The target is a DUF2383 domain-containing protein.

Target sequence: MEANKSYKSFNENKSIEELKYNMLQYTIRIEEELIEYKFYQNLIEASTFKGNSMNLFENLEMFKKDIKTTEKEAFALLDEIKLHSNSISNKIECDDLSCDNFFINKHNELEEKTYNFFRKCKAFKIQMFQYLESVLKI

Starting nanobody, numbered sequentially along the chain: QVQLVESGGGLVQAGGSLRLSCAASGSTSSIIFTGWYRQAPGKERELVAAINRSGDSTYYADSVKGRFTISRDNAKNTVYLQMNSLKPEDTAVYYCAALSPKAVQLYWGQGTQVTVSS

The two are predicted to dock like this:
């Protein structure tokens, strides 16, 4: 079974405002993930852990590193979305089909990057919660 | 499922106090950590304070240390944020968040507005 959905866009017929709206929605969702990742960092720092947990420091350091890496990826993706959204705003008078196709291809690329980012976030959340459930004092 | 309902927001003059409540309902025994976040217009949402289920581990942001106190009442499934010596820069929507690892879920409330006037 295919692990991920193949992205196919219907963006050729969309208005400039529709494309810009999509990028705004992706920005909002990525910013929501950053809020959750800050919560995860705070949870690890604020919690007490069971004293008999093997490799506790090593595993917590791995999760802290993965949180930081994911945050860096989120900020980089937000920057790409901002640049593309500004490009959308500047393309009001494009009357060339090749201009439209190049533009739509960049939009589709960012949508695929955003989808893969969210898939990574979900996998991380599952892995981290399973570990934390086993080692947290509550 | 868990539902979180914030209350206690409102308008208050600088130097005043408010007490926020986050009431949890549903599968609340699965919650192990609860935090208060705030978001001012045009700013990122930030963690203000947090508390674990037992109440023996707390966290405070530097900007609120000494002014805000987080506490919990497990009989009522409620977490409180006592906000004293309020400043205009404390103006924000305040959100409650709760973690349930067994459900693989982070829950958020709808938020409550706090406005501090000079």
């Amino acid at each position: 079974m295919e692990a991920n959905k193949s992205y196919k866009s219907f963006n050729e017929n969309k208005s400039i405002e529709e494309l810009k709206y999509n990028m705004l929605q992706y920005t909002i969702r990525i910013e929501e993930e950053l809020i959750e990742y800050k919560f995860y960092q705070n949870l690890i720092e604020a919690s007490t852990f069971k004293g008999n947990s093997m490799n506790l420091f090593e595993n917590l350091e791995m999760f802290k590193k993965d949180i930081k890496t994911t945050e860096k990826e989120a900020f980089a993706l937000l920057d790409e979305i901002k640049l593309h959204s500004n490009s959308i705003s500047n393309k009001i008078e494009c009357d060339d089909l090749s201009c439209d196709n190049f533009f739509i291809n960049k939009h589709n690329e960012l949508e695929e990057k955003t989808y893969n980012f969210f898939r990574k976030c979900k996998a991380f959340k599952i892995q981290m919660f399973q570990y934390l459930e086993s080692v947290l004092k509550i | 499922q868990v539902q979180l309902v914030e209350s206690g927001g409102g308008l208050v003059q600088a130097g005043g106090s408010l007490r926020l409540s986050c009431a949890a309902s549903g599968s609340t025994s699965s919650i192990i950590f609860t935090g208060w976040y705030r978001q001012a217009p045009g700013k990122e949402r930030e963690l203000v304070a947090a508390i674990n289920r037992s109440g023996d581990s707390t966290y405070y942001a530097d900007s609120v240390k000494g002014r805000f106190t987080i506490s919990r009442d497990n009989a009522k499934n409620t977490v409180y944020l006592q906000m004293n010596s309020l400043k205009p820069e404390d103006t924000a929507v305040y959100y409650c968040a709760a973690l349930s690892p067994k459900a693989v879920q982070l829950y958020w409330g709808q938020g409550t507005q706090v406005t501090v006037s000079s």

Every structure and outcome here comes from a computer model's reading of the interface, and none has been measured in a lab.

## Round 1: Two CDR3 positions

What happens when the nanobody's CDR3 takes P to A at position 101 and Q to N at position 105? P101 rests against target E133, while Q105 grazes target F129.

Prediction: The variant is expected to bind more weakly, and the model cannot place it reliably. Losing proline's rigidity may loosen the loop, though either mutation could be responsible. The starting design remains the reference, the best so far and the base for the next round.

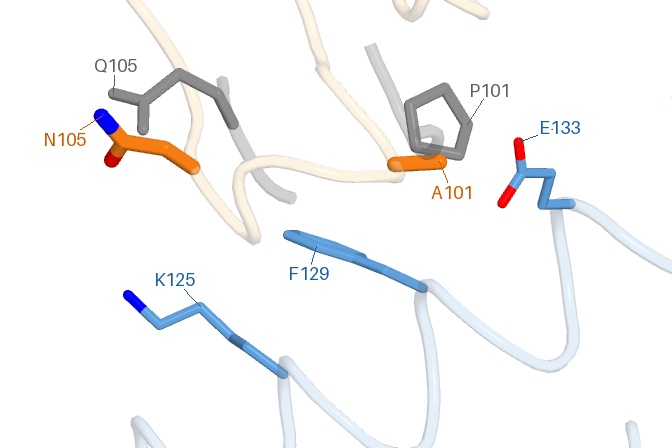
P to A at position 101 and Q to N at position 105 near target K125, F129 and E133, with old side chains gray, new ones orange and target residues blue. Throughout, dashed lines are the polar contacts of just the one model drawn; some don't hold up in repeat predictions, and the text doesn't count them.

## Round 2: Isoleucine at 54

In CDR2, S54 only brushes the target's last residue, I138. What does S to I at position 54 do?

Prediction: Predicted binding is reduced, with no dependable binding arrangement. A bulky, branched side chain may fit this turn poorly, even beside a hydrophobic partner.

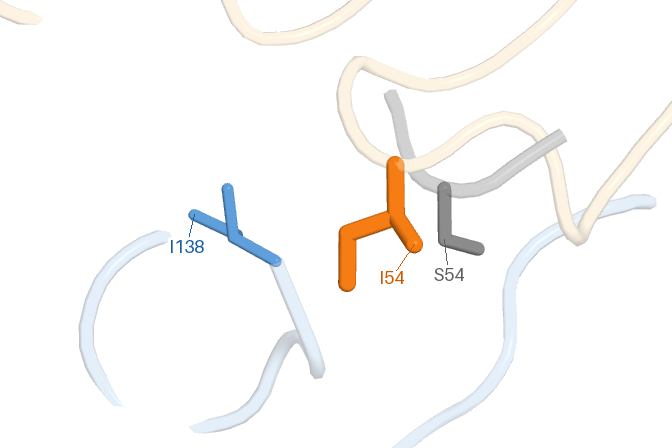
S to I at position 54, beside target I138.

## Round 3: Glycine at 57

The binder's S57 hydrogen bonds to the backbone of target A46. Does S to G at position 57 matter?

Prediction: Predicted binding is essentially unchanged, and the reference keeps serine. Glycine makes no lasting target contact, suggesting that this bond contributes little.

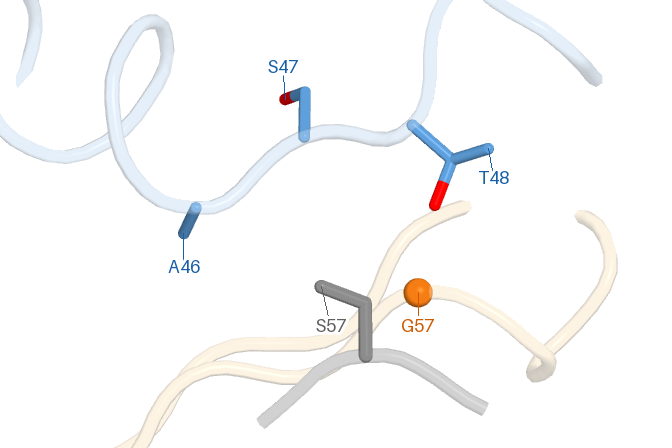
S to G at position 57, near target A46, S47 and T48.

## Round 4: Tyrosine at 33

In CDR1, F33 lies against F39 and L43 on a target helix. How does F to Y at position 33 fare?

Prediction: This design is predicted to bind more tightly and becomes the reference. Y33 keeps both contacts. In the framework, Y37 now touches and hydrogen bonds to target N42, W108 reaches target F39, and R45 leaves target I35. The added hydroxyl may shift how the nanobody sits while the ring preserves the hydrophobic fit.

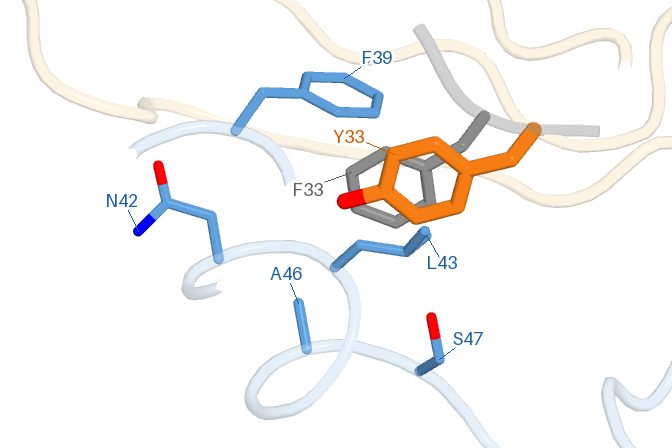
F to Y at position 33, with target F39, N42 and L43.

## Round 5: Positions 59 and 106

Y59 in CDR2 touches target A46, and L106 in CDR3 meets target E36 and F39. What follows from Y to W at position 59 plus L to I at position 106?

Prediction: Predicted binding is improved, and both mutations join the reference. W59 spans target E45 and A46, while I106 keeps leucine's partners and adds target Y40 and F129. A broader ring and a differently branched chain plausibly fit the helices more closely, but their contributions cannot be separated.

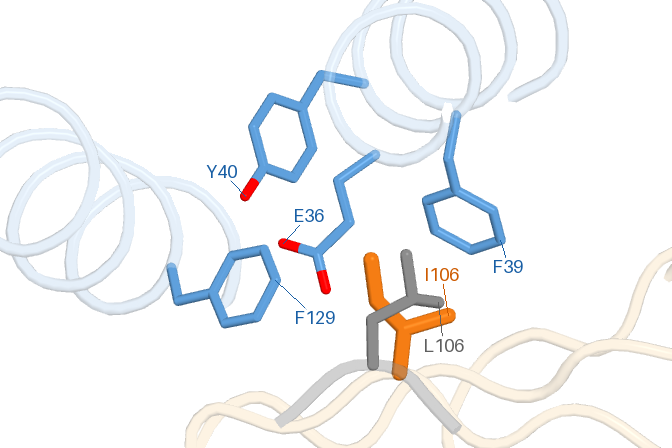
L to I at position 106, among target E36, F39, Y40 and F129.

## Round 6: Moving a tryptophan

The binder's W59 covers target E45 and A46, and its P101 now meets target F129 and E133. What about W to Y at position 59 with P to W at position 101?

Prediction: The pair is predicted to bind much more weakly. Y59 retains only target A46, and W101 only E133. Binder N52 also loses target I138, and binder I106 loses target F129. A large ring at 101 may displace CDR3, although the smaller ring at 59 could share the blame.

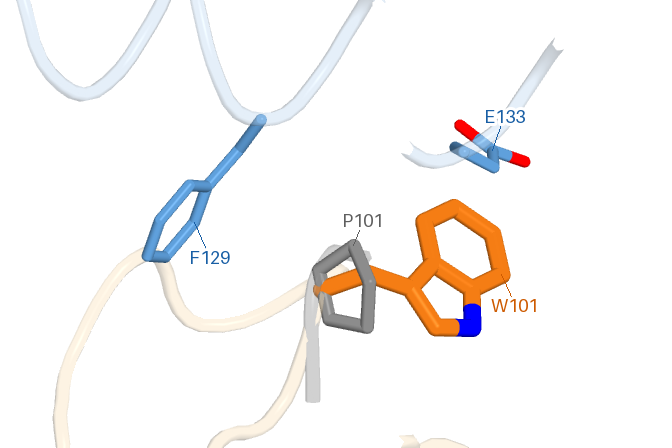
P to W at position 101, beside target F129 and E133.

## Round 7: Positions 101 and 104

P101 in CDR3 contacts target F129 and E133, and nearby V104 nestles among target K125, I126 and F129. How do P to H at position 101 and V to I at position 104 compare?

Prediction: Predicted binding is sharply reduced. H101 touches only target E133, and I104 only F129. Binder N52 loses its contacts with target K137 and I138, and binder Y37 sits less snugly against target N42. One or both larger residues may push the loop off the helix.

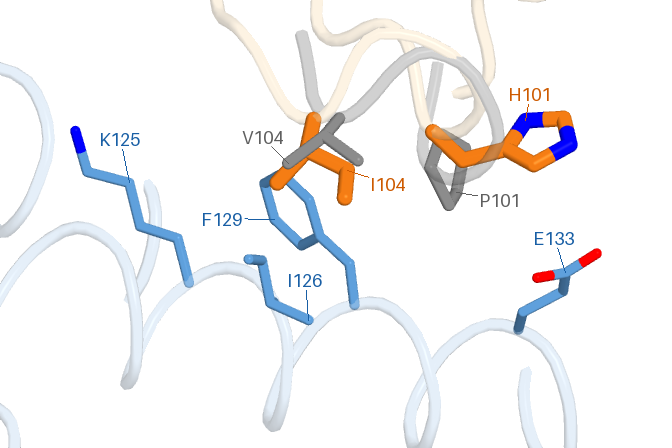
V to I at position 104 and P to H at position 101, with target K125, I126, F129 and E133.

## Round 8: Charged residues in CDR2

What comes of D to E at position 56 and W to R at position 59? D56 skims target K137, while W59 lies across target E45 and A46.

Prediction: The model has this variant binding more weakly. E56 finds no stable partner, R59 touches only target A46, and binder Y37 loses its hydrogen bond to target N42. Arginine could in principle pair with target E45, but no such pairing appears. A broad ring may suit this surface better, though the mutation at 56 clouds the comparison.

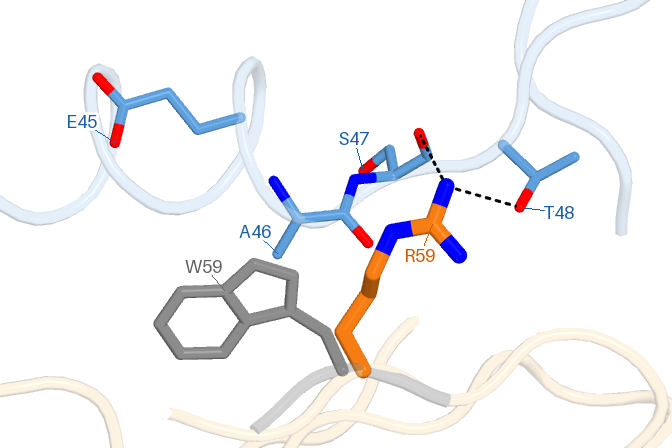
W to R at position 59, near target E45 and A46.

## Round 9: Two aromatic positions

The binder's Y33 contacts target F39 and L43, and its W59 contacts target E45 and A46. What is the effect of Y to I at position 33 with W to Y at position 59?

Prediction: Computed binding is greatly reduced. I33 keeps only target L43, Y59 keeps only A46, and binder Y37 loses its hold on target N42. Both mutations remove aromatic surface, a likely cost that cannot be assigned to either alone.

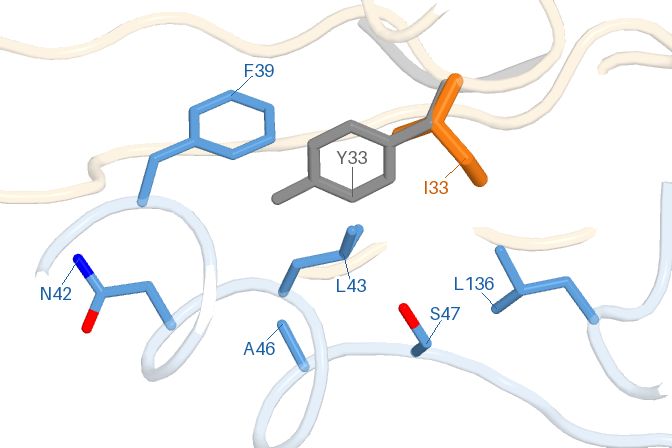
Y to I at position 33, with target F39, N42 and L43.

## Round 10: Glycine at 100

S100 in CDR3 makes only glancing contact with target F129. Does S to G at position 100 make a difference?

Prediction: The variant is predicted to bind far more weakly and has no convincing placement. So faint a contact does not explain this. Glycine may make the loop too flexible to hold its shape.

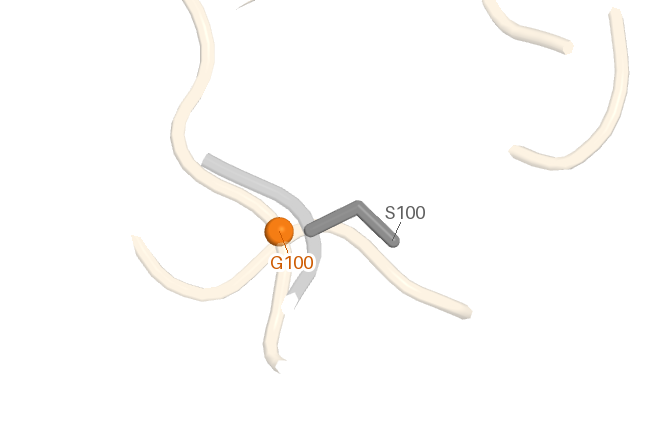
S to G at position 100, with the variant overlaid on the reference's pose.

## Round 11: Glycine at 33

The ring of binder Y33 sits against target F39 and L43. What does Y to G at position 33 bring?

Prediction: Predicted binding is reduced by a wide margin, and the geometry of the complex becomes uncertain. Removing the ring probably leaves a gap over this hydrophobic patch.

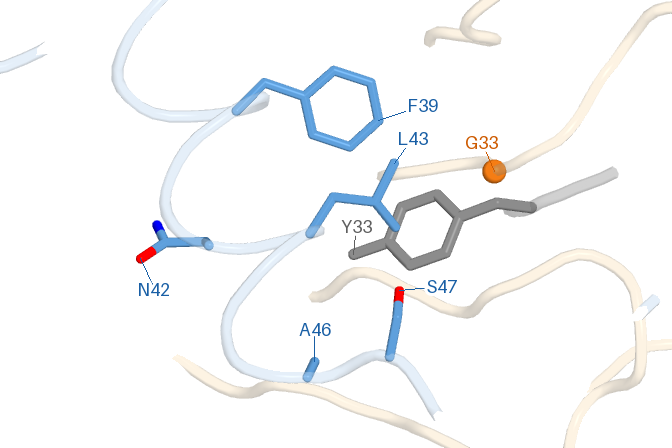
Y to G at position 33, facing target F39, N42 and L43.

## Round 12: Threonine at 57

In the current reference, S57 hydrogen bonds to T48 in a target loop. How does S to T at position 57 turn out?

Prediction: Modelled binding is about the same, so serine stays. T57 keeps the bond and also leans on T48. Binder Y33 gains target A46, while binder N52 loses target I138. With glycine also neutral earlier, this position seems tolerant of small residues.

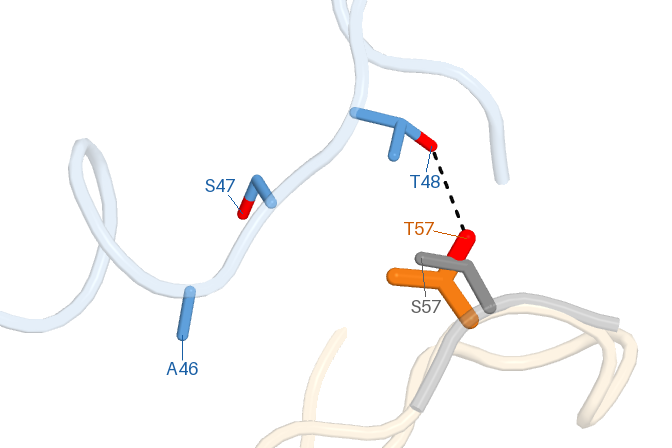
S to T at position 57, near target A46, S47 and T48.

## Round 13: Methionine at 32

I32 in CDR1 touches target I138. What happens with the longer side chain of I to M at position 32?

Prediction: This variant is expected to bind more weakly. M32 reaches target E133 and L136 as well as I138, but binder W59 loses target E45. The extra reach may not repay the cost of ordering a flexible chain and disturbing the fit elsewhere.

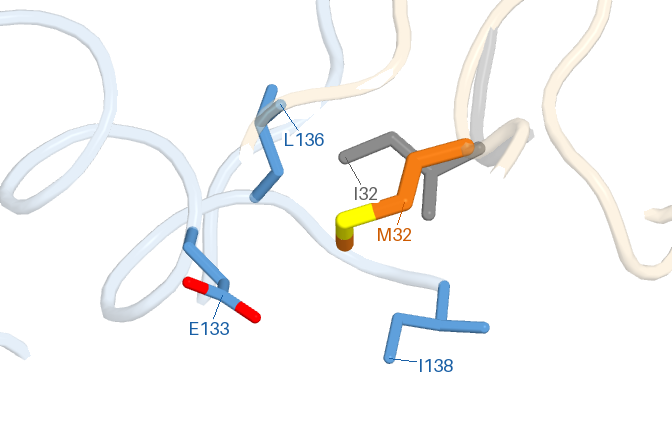
I to M at position 32, with target E133, L136 and I138.

## Round 14: Threonine at 99

L99 in CDR3 sits among target F39, L43 and F129. What does L to T at position 99 do?

Prediction: Predicted binding is strongly reduced, and no reliable pose emerges. Threonine probably brings a hydroxyl into an oily site without a hydrogen bond partner.

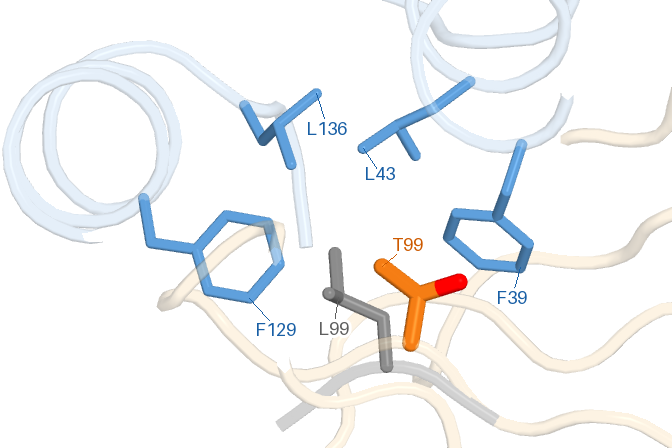
L to T at position 99, overlaid on the reference's pose near target F39, L43, F129 and L136.

## Round 15: Alanine at 99

And what of L to A at position 99, replacing the same leucine that contacts target F39, L43 and F129?

Prediction: The alanine design is predicted to bind more tightly and becomes the reference. A99 touches only target F39, so its contacts do not explain the gain. Perhaps leucine is somewhat crowded, and alanine makes room without threonine's polarity or branching.

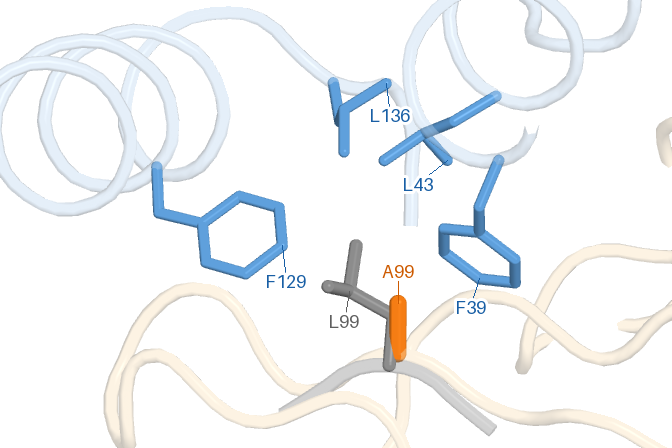
L to A at position 99, among target F39, L43, F129 and L136.

## Round 16: Positions 57 and 104

Binder S57 hydrogen bonds to target T48, and binder V104 fits against target K125, I126 and F129. How does S to F at position 57 work with V to A at position 104?

Prediction: Much weaker binding is predicted, with no trustworthy placement. Alanine may underfill valine's site, and phenylalanine adds bulk where only small residues have been tried. Either could account for the loss.

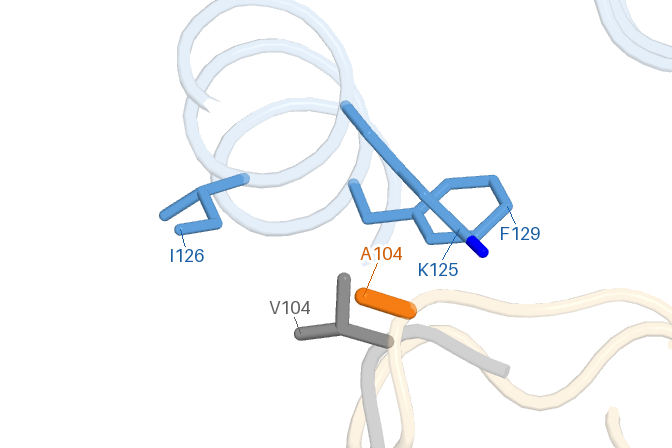
V to A at position 104, overlaid on the reference's pose beside target K125, I126 and F129.

## Round 17: Proline at 104

What if the only mutation is V to P at position 104, where valine meets target K125, I126 and F129?

Prediction: Predicted binding is heavily reduced, and the model settles on no clear arrangement. Proline restricts the backbone and lacks valine's forked shape, so it may spoil both the loop and its fit.

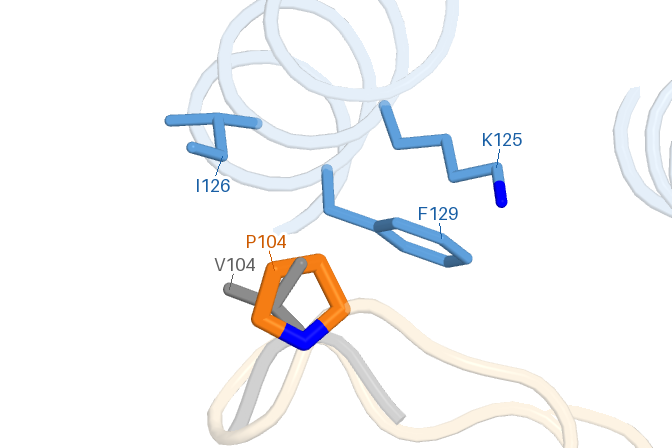
V to P at position 104, with target K125, I126 and F129.

## Round 18: Serine at 52

N52 in CDR2 hydrogen bonds to the backbone of target K137. What follows from N to S at position 52?

Prediction: The variant is computed to bind far more weakly. S52 has no persistent target contact, although binder Y33 picks up target A46. Serine is probably too short to secure the target's tail.

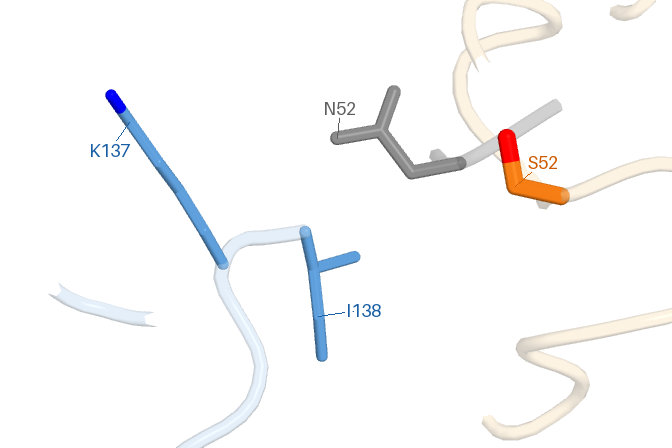
N to S at position 52, beside target K137 and I138.

## What the predictions favor

The best design is the round 15 reference, predicted to bind far more tightly than the start through a confidently modelled interface. It carries F to Y at position 33, Y to W at position 59, L to A at position 99 and L to I at position 106.

Final sequence: QVQLVESGGGLVQAGGSLRLSCAASGSTSSIIYTGWYRQAPGKERELVAAINRSGDSTWYADSVKGRFTISRDNAKNTVYLQMNSLKPEDTAVYYCAAASPKAVQIYWGQGTQVTVSS

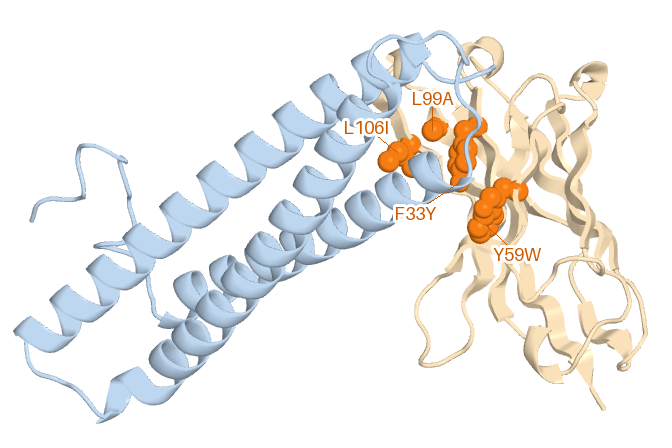
The final complex, with the target pale blue, the binder pale orange and the mutated side chains as orange spheres.

The predictions favor closely fitted, largely nonpolar side chains over target F39, L43 and F129. On the binder, that means tyrosine at 33, a small alanine at 99 and valine at 104, along with isoleucine at 106 and tryptophan at 59 (over target A46), which help as a pair. Binder I32 and N52 hold the target's tail, and framework Y37 hydrogen bonds to target N42. Binder position 57 accepts several small residues.

They also favor keeping the binder's S54, S100 and probably P101, although that proline is never mutated alone. The choices to avoid are glycine at 33 or 100, threonine at 99, proline at 104, methionine at 32, isoleucine at 54 and a shortened side chain at 52.